Biochemist: This site on a bacterial DinB family protein mixes greasy, polar and charged side chains along a largely helical surface. How does a minibinder cover it without burying a charge that has no partner?

The target sequence is: MGKQVNDLIEMLFASLHETLGVLSHLSDAELDDLSDHPCAMGGNVRDLLNHNIDHEQMHAGQVYSLRYGARKMQKGQVDRLMAETLRARANLIATLIGLDDRDLDGQAPDDDWTIRQVIEHTLYWERHSINDLAAIKLGRRLPADRPRAELDVTDPLAGKLLTPEPSLSKNGSAHD

The starting binder is: MSRLRYEDLTEEEKEYLEEFLELVKEKYFDDPDDFDEDDEEVVFNFFTAYVSMYRRQGRAGDLKKMYEEVKKDFFR

A model of the two together, with the target as the first chain:
Amino acid sequence: MGKQVNDLIEMLFASLHETLGVLSHLSDAELDDLSDHPCAMGGNVRDLLNHNIDHEQMHAGQVYSLRYGARKMQKGQVDRLMAETLRARANLIATLIGLDDRDLDGQAPDDDWTIRQVIEHTLYWERHSINDLAAIKLGRRLPADRPRAELDVTDPLAGKLLTPEPSLSKNGSAHD
Amino acid sequence: MSRLRYEDLTEEEKEYLEEFLELVKEKYFDDPDDFDEDDEEVVFNFFTAYVSMYRRQGRAGDLKKMYEEVKKDFFR
């Protein structure tokens, strides 16, 4: 993926962050306020926001079509995984919308994890994975002939996985 | 509601959607089996965005014109 495409993606992320910041200050009641923005089509703030969502979906389809109009799309496995990563992150972020800061550290009596700990765990392992991929790009490769027996045995310690352990919950329960 | 699901579509809207999906497969895929869930999501969201906009404009009955616009804008 080229530098100019990366720059556009960065601009889209920055714009989304700013948009969510602005929207987070709207109350539900304000959705019913009339809007004179052309995209509200004579309606209210709710109509404006719904139009913007539809408009973005239209442009995603337009970009998709322009790519196929210029040439037949061939989907690489890495491109598919990158798209899935973006959707998974979007889903995770969406579950945080509307969360009160006071709820970040709440636990049920028997829970291992707070919401904050779940997010920190996710970011920790993402960074760890990125660092491992960077090492591979610098020439560190696992041997192609690595014995699979360590990975396929029924022993609970099979594979001897190098899994970095995040901080456990305050209740001391093991994270598995 | 800001987002239409398949079950929110009328039978006539579903018929146009199915035709549109087949056109996309025919025009952009050498093997239609390569059309996967990610492709379907993008195409579905494009189509239903037009349905949603026409409904908000009071033009839900103008479905033939909507579909011609969908095809024109997608298959430039």

Structural biologist: That is the problem. Every structure and outcome here comes from computation, not measurement. Each trial makes swaps in the binder and is compared with the parent, the best design so far.

Biochemist: What does the first trial, R3L/V43I, do?

Structural biologist: It is predicted to be helpful, and becomes the parent. In the binder's opening loop, R3 has no steady partner, whereas leucine rests against target I53. In helix 2, V43 only grazes target Y64, while the larger isoleucine packs against it. Both add hydrophobic contact, so either could be responsible.

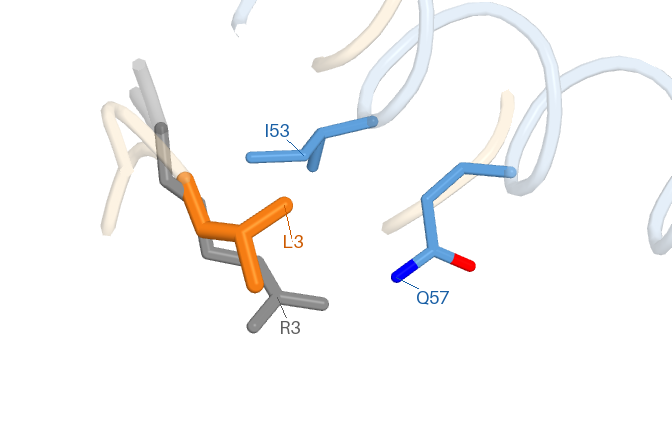
R3L near target I53 and Q57, with the old side chain gray, the new one orange and target residues blue. Throughout, dashed lines are the polar contacts of just the one model drawn; the text follows the consensus of the predictions, so the two can differ.

Biochemist: Next is L3D/D36T/R76Q.

Structural biologist: The prediction is harmful, so the parent stays. Aspartate at 3 loses target I53, and threonine at loop position 36 loses a salt bridge to target R80. Terminal residue 76 just brushes target Q62 either way, making the other swaps likelier causes.

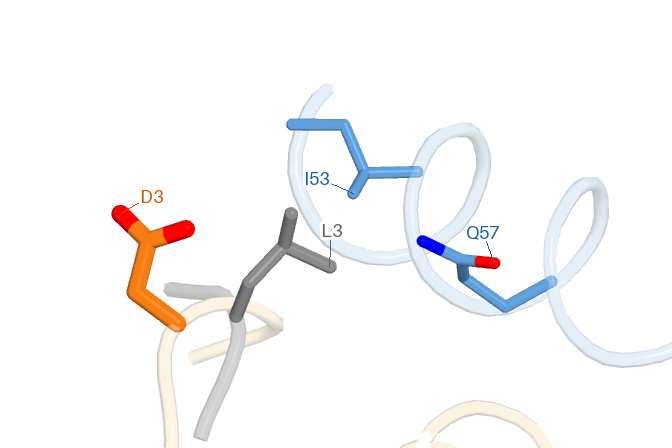
L3D with target I53 and Q57.

Biochemist: And Y28F/M53E/R76G?

Structural biologist: This set is predicted to be helpful and is carried forward. In helix 1, F28 gives up tyrosine's hydrogen bond to target S65 but still lies against S65, Y68 and G69, so the hydroxyl looks dispensable. In helix 2, E53 keeps methionine's packing on target H51 and M58 and adds a hydrogen bond to H51, which may offset sitting near the target's acidic D54. G76 makes no lasting contact.

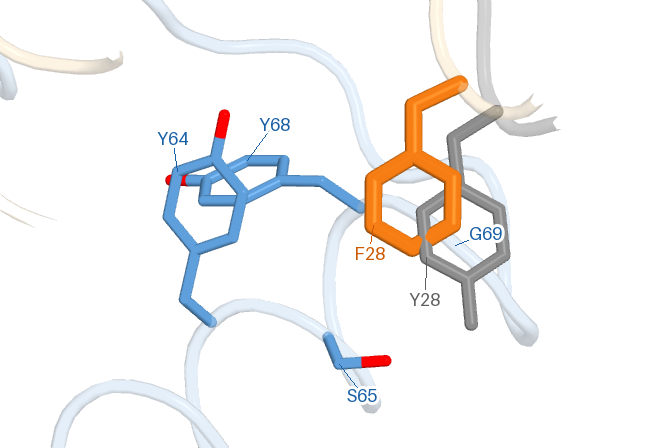
Y28F with target Y64, S65, Y68 and G69.

Biochemist: What about Y50R/F74Y?

Structural biologist: Strongly harmful, by the prediction. R50 in helix 2 still meets target M58, but brings a charge to a greasy neighbor. In helix 3, Y74 keeps target G61 and S65 but loses Y64, and binder F28 slips off target S65 and Y68. The added hydroxyl may fit poorly, though the arginine could equally be at fault.

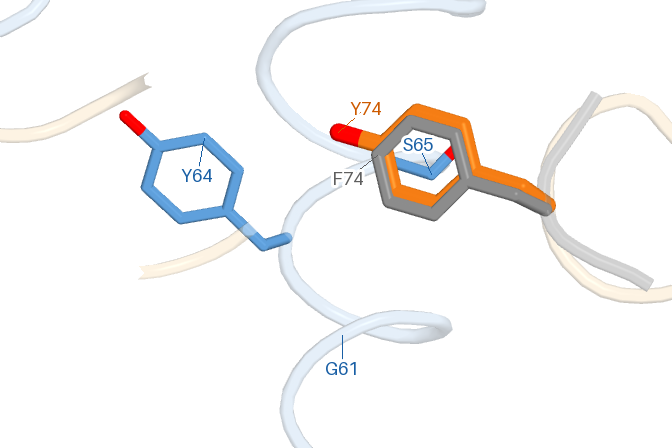
F74Y with target G61, Y64 and S65.

Biochemist: How does S2G/E41D/K65A fare?

Structural biologist: It is predicted to be helpful, giving a new parent. Loop residue 2 only skims target Q57 before and after, while 41 in helix 2 and 65 in helix 3 have no steady target partners. The contacts don't explain this gain.

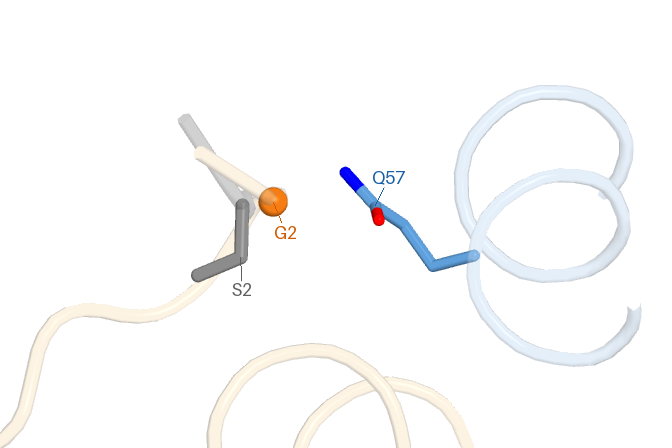
S2G with target Q57.

Biochemist: Then L3R/F46H/E53Q?

Structural biologist: These swaps are predicted to be harmful and are dropped. R3 keeps target I53, hydrogen-bonds to N50 and forms a salt bridge with D54. H46, in helix 2, retains phenylalanine's packing on target M58 and G61 and bonds to the M58 backbone. Q53, however, loses target H51. The new polar contacts may not repay that loss and the cost of stripping water from a histidine.

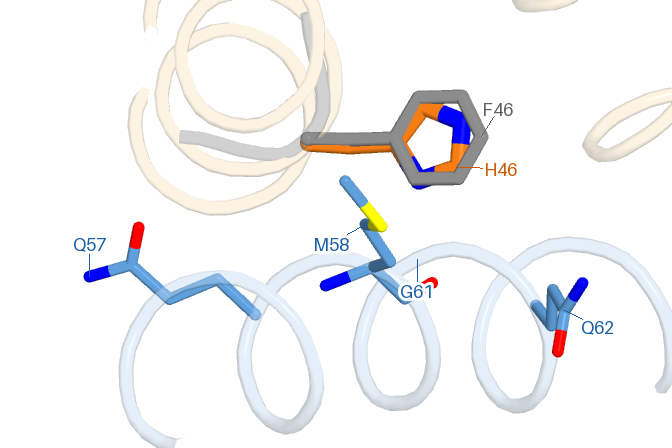
F46H with target Q57, M58, G61 and Q62.

Biochemist: What happens with E37D/D38F/F74I?

Structural biologist: The predicted effect is harmful. At the start of helix 2, residue 37 goes from no steady contact to engaging target Y64, Y68, Q74, K75 and R80. But F38 forfeits aspartate's salt bridge to target R87, and I74 keeps only its backbone bond to target S65, losing the ring's packing. Binder D36 and D39 also release target K75. Those losses apparently outweigh the gains.

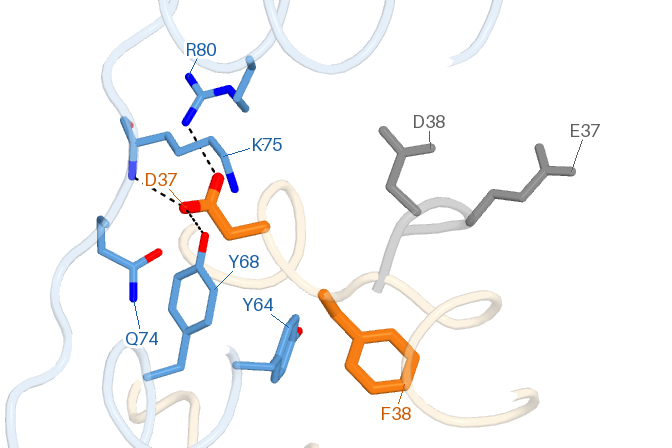
E37D/D38F, with the old binder laid onto the new pose, beside target Y64, Y68, Q74, K75 and R80.

Biochemist: And F35L/A49P/E53D?

Structural biologist: That trial is predicted to be very harmful. Loop residue 35 has no steady contact in either form. P49 packs on target D54 and M58 as alanine does, but proline lacks the amide hydrogen that helix 2 needs and may distort it. D53, shorter than glutamate, loses target H51 and M58, and binder S52 loses its hydrogen bond to target D54.

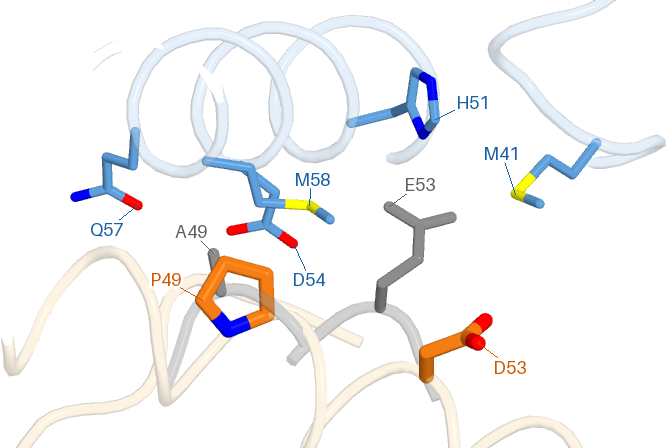
A49P/E53D with target M41, H51, D54, Q57 and M58.

Biochemist: Now take F28L/F46N/R56N.

Structural biologist: The prediction makes it severely harmful. L28 trades target S65 for Y64. N46 bonds to the target backbone at Q57 and M58 but stops packing on M58. In helix 2, N56 gives up arginine's salt bridge to target D54 and its packing on D47 and N50. A neutral amide seems a poor substitute beside those acids, though the blame can't be divided.

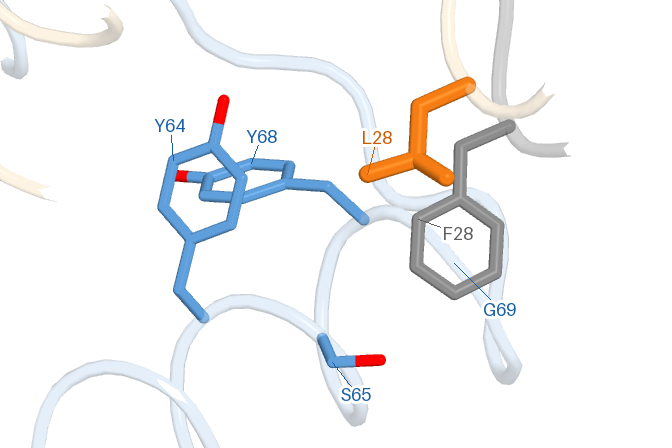
F28L with target Y64, S65, Y68 and G69.

Biochemist: What comes of L3M/D39W?

Structural biologist: This pair is predicted to be highly harmful. M3 hardly reaches target I53, where leucine packs on both I53 and N50. In helix 2, D39 hydrogen-bonds to target Y64 and Y68 and pairs with K75, while tryptophan keeps only the packing on Y64. Bulk probably cannot replace a carboxylate among those hydrogen-bond donors.

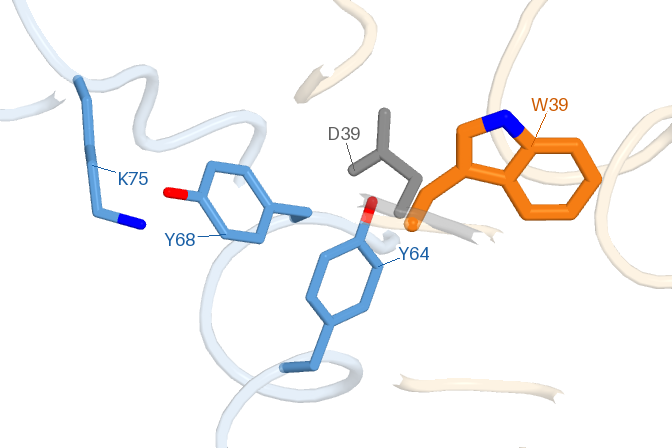
D39W with target Y64, Y68 and K75.

Biochemist: And F28L/D34E/D38S?

Structural biologist: It comes out harmful in the prediction. L28 again shifts from target S65 to Y64. In the loop, E34 loses the backbone bond that D34 makes to target K75, and binder D36 loses that lysine too. Uncharged S38 cannot keep the salt bridge to target R87. Relieving repulsion from target E84 is seemingly not enough compensation.

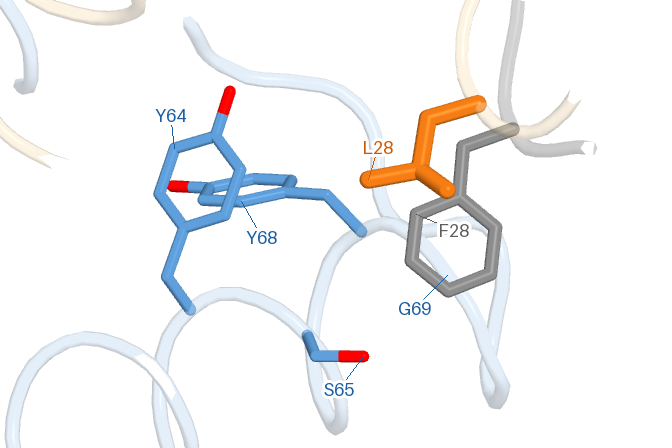
F28L with target Y64, S65, Y68 and G69.

Biochemist: How about Y50E/E53L/Q57Y?

Structural biologist: A strongly harmful result is predicted. E50 still touches target M58, but sets a charge against it. L53 leaves target H51 and M58 and lies against D54, whose carboxylate it cannot hydrogen-bond. Binder residue 57, in helix 2, packs on target M41 as either glutamine or tyrosine. Binder A49 also loses target M58, so poorer cover of that methionine is a plausible cause.

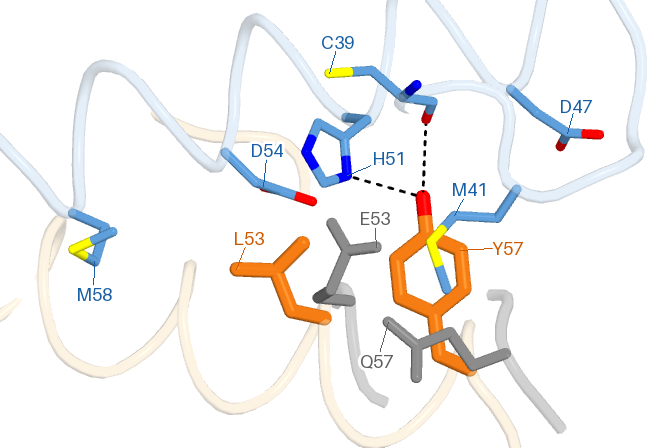
E53L/Q57Y with target C39, M41, D47, H51, D54 and M58.

Biochemist: What of D36L/A49M/F74M?

Structural biologist: It is predicted to be severely harmful. No reliable bound arrangement emerges, so the new contacts are unknown. The swaps remove the acid paired with target K75, enlarge the alanine against target D54 and M58, and replace the ring on target G61, Y64 and S65. Any of these might unseat the binder.

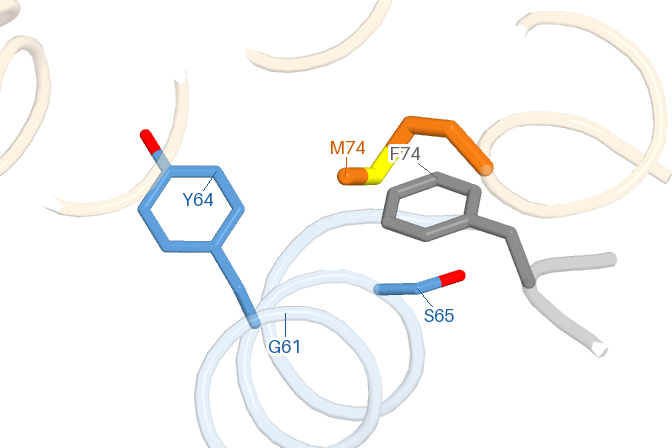
F74M with target G61, Y64 and S65.

Biochemist: Next, F28M/N45K/E53F?

Structural biologist: Very harmful, according to the prediction. M28, like leucine, trades target S65 for Y64. K45 in helix 2 packs on target Q57 as asparagine does. F53 reaches target M41 and keeps M58 but abandons H51, and binder L3 comes off target N50 and I53. The ring may be too bulky to preserve the parent's seating.

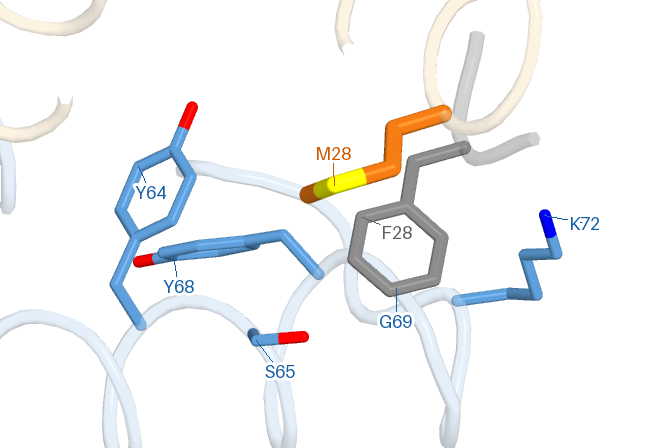
F28M with target Y64, S65, Y68, G69 and K72.

Biochemist: And D36E/E53Q/R56E?

Structural biologist: The set is predicted to be harmful. E36 switches its salt bridge from target K75 to R80, and binder D38 loses target R87. Q53 hydrogen-bonds to target H51 and D54 here, which looks reasonable. E56, though, replaces a salt bridge with a negative charge near target D47 and D54, making repulsion the likeliest explanation.

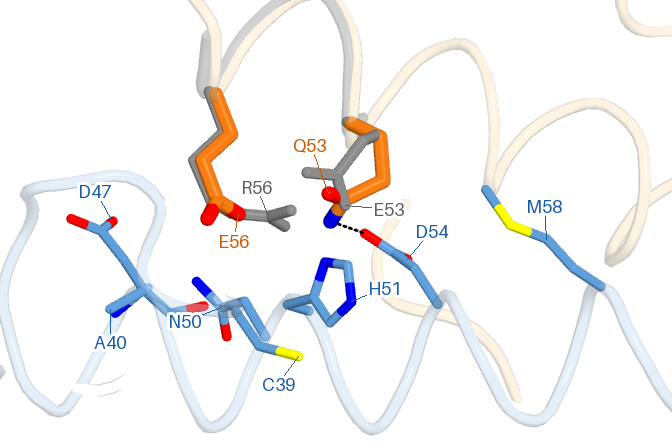
E53Q/R56E with target C39, A40, D47, N50, H51, D54 and M58.

Biochemist: What does G2N/F46T/A49S give?

Structural biologist: It is predicted to be markedly harmful. N2 merely grazes target N50, where glycine grazes Q57. S49 keeps alanine's contacts and adds a hydrogen bond to target Q57, but the smaller T46 loses target M58 and holds only G61. Binder L3 and N45 also lose their packing. Removing the ring may loosen helix 2.

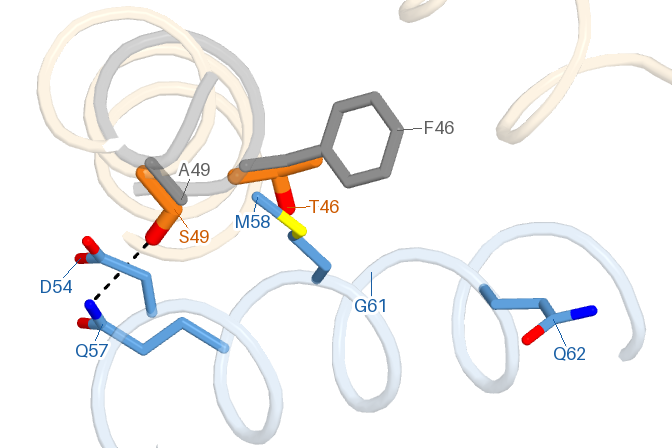
A49S/F46T with target D54, Q57, M58, G61 and Q62.

Biochemist: Which design is best overall?

Structural biologist: The one combining R3L/V43I, Y28F/M53E/R76G and S2G/E41D/K65A. It is predicted to be far better than the start, with a confidently modelled interface.

Its sequence is: MGLLRYEDLTEEEKEYLEEFLELVKEKFFDDPDDFDEDDEDVIFNFFTAYVSEYRRQGRAGDLKAMYEEVKKDFFG

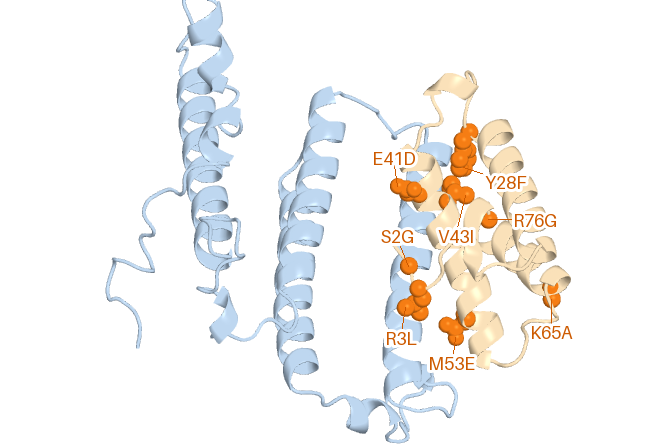
The final complex, with the target pale blue, the binder pale orange and side chains that differ from the start as orange spheres.

Biochemist: So what does this target want from a binder?

Structural biologist: Swaps come in groups, so preferences at single positions are inferences. The predictions favor a hydrophobic center: binder F46, Y50 and a small A49 around target M58, with F28, V42, I43 and F74 along the target stretch from G61 to G69. At one edge, binder L3 suits target I53.

Around that center they favor matched polar groups: binder D36 and D39 for target K75, D38 for target R87, a positive R56 for target D54, and E53, long enough to hydrogen-bond to target H51 while packing on M58.

They disfavor losing the rings at binder 28, 46 and 74, a charge at 50, proline at 49, an acid at 56, and trading established salt bridges for bulk. Extra hydrogen bonds do not appear to rescue a design that gives up its central packing.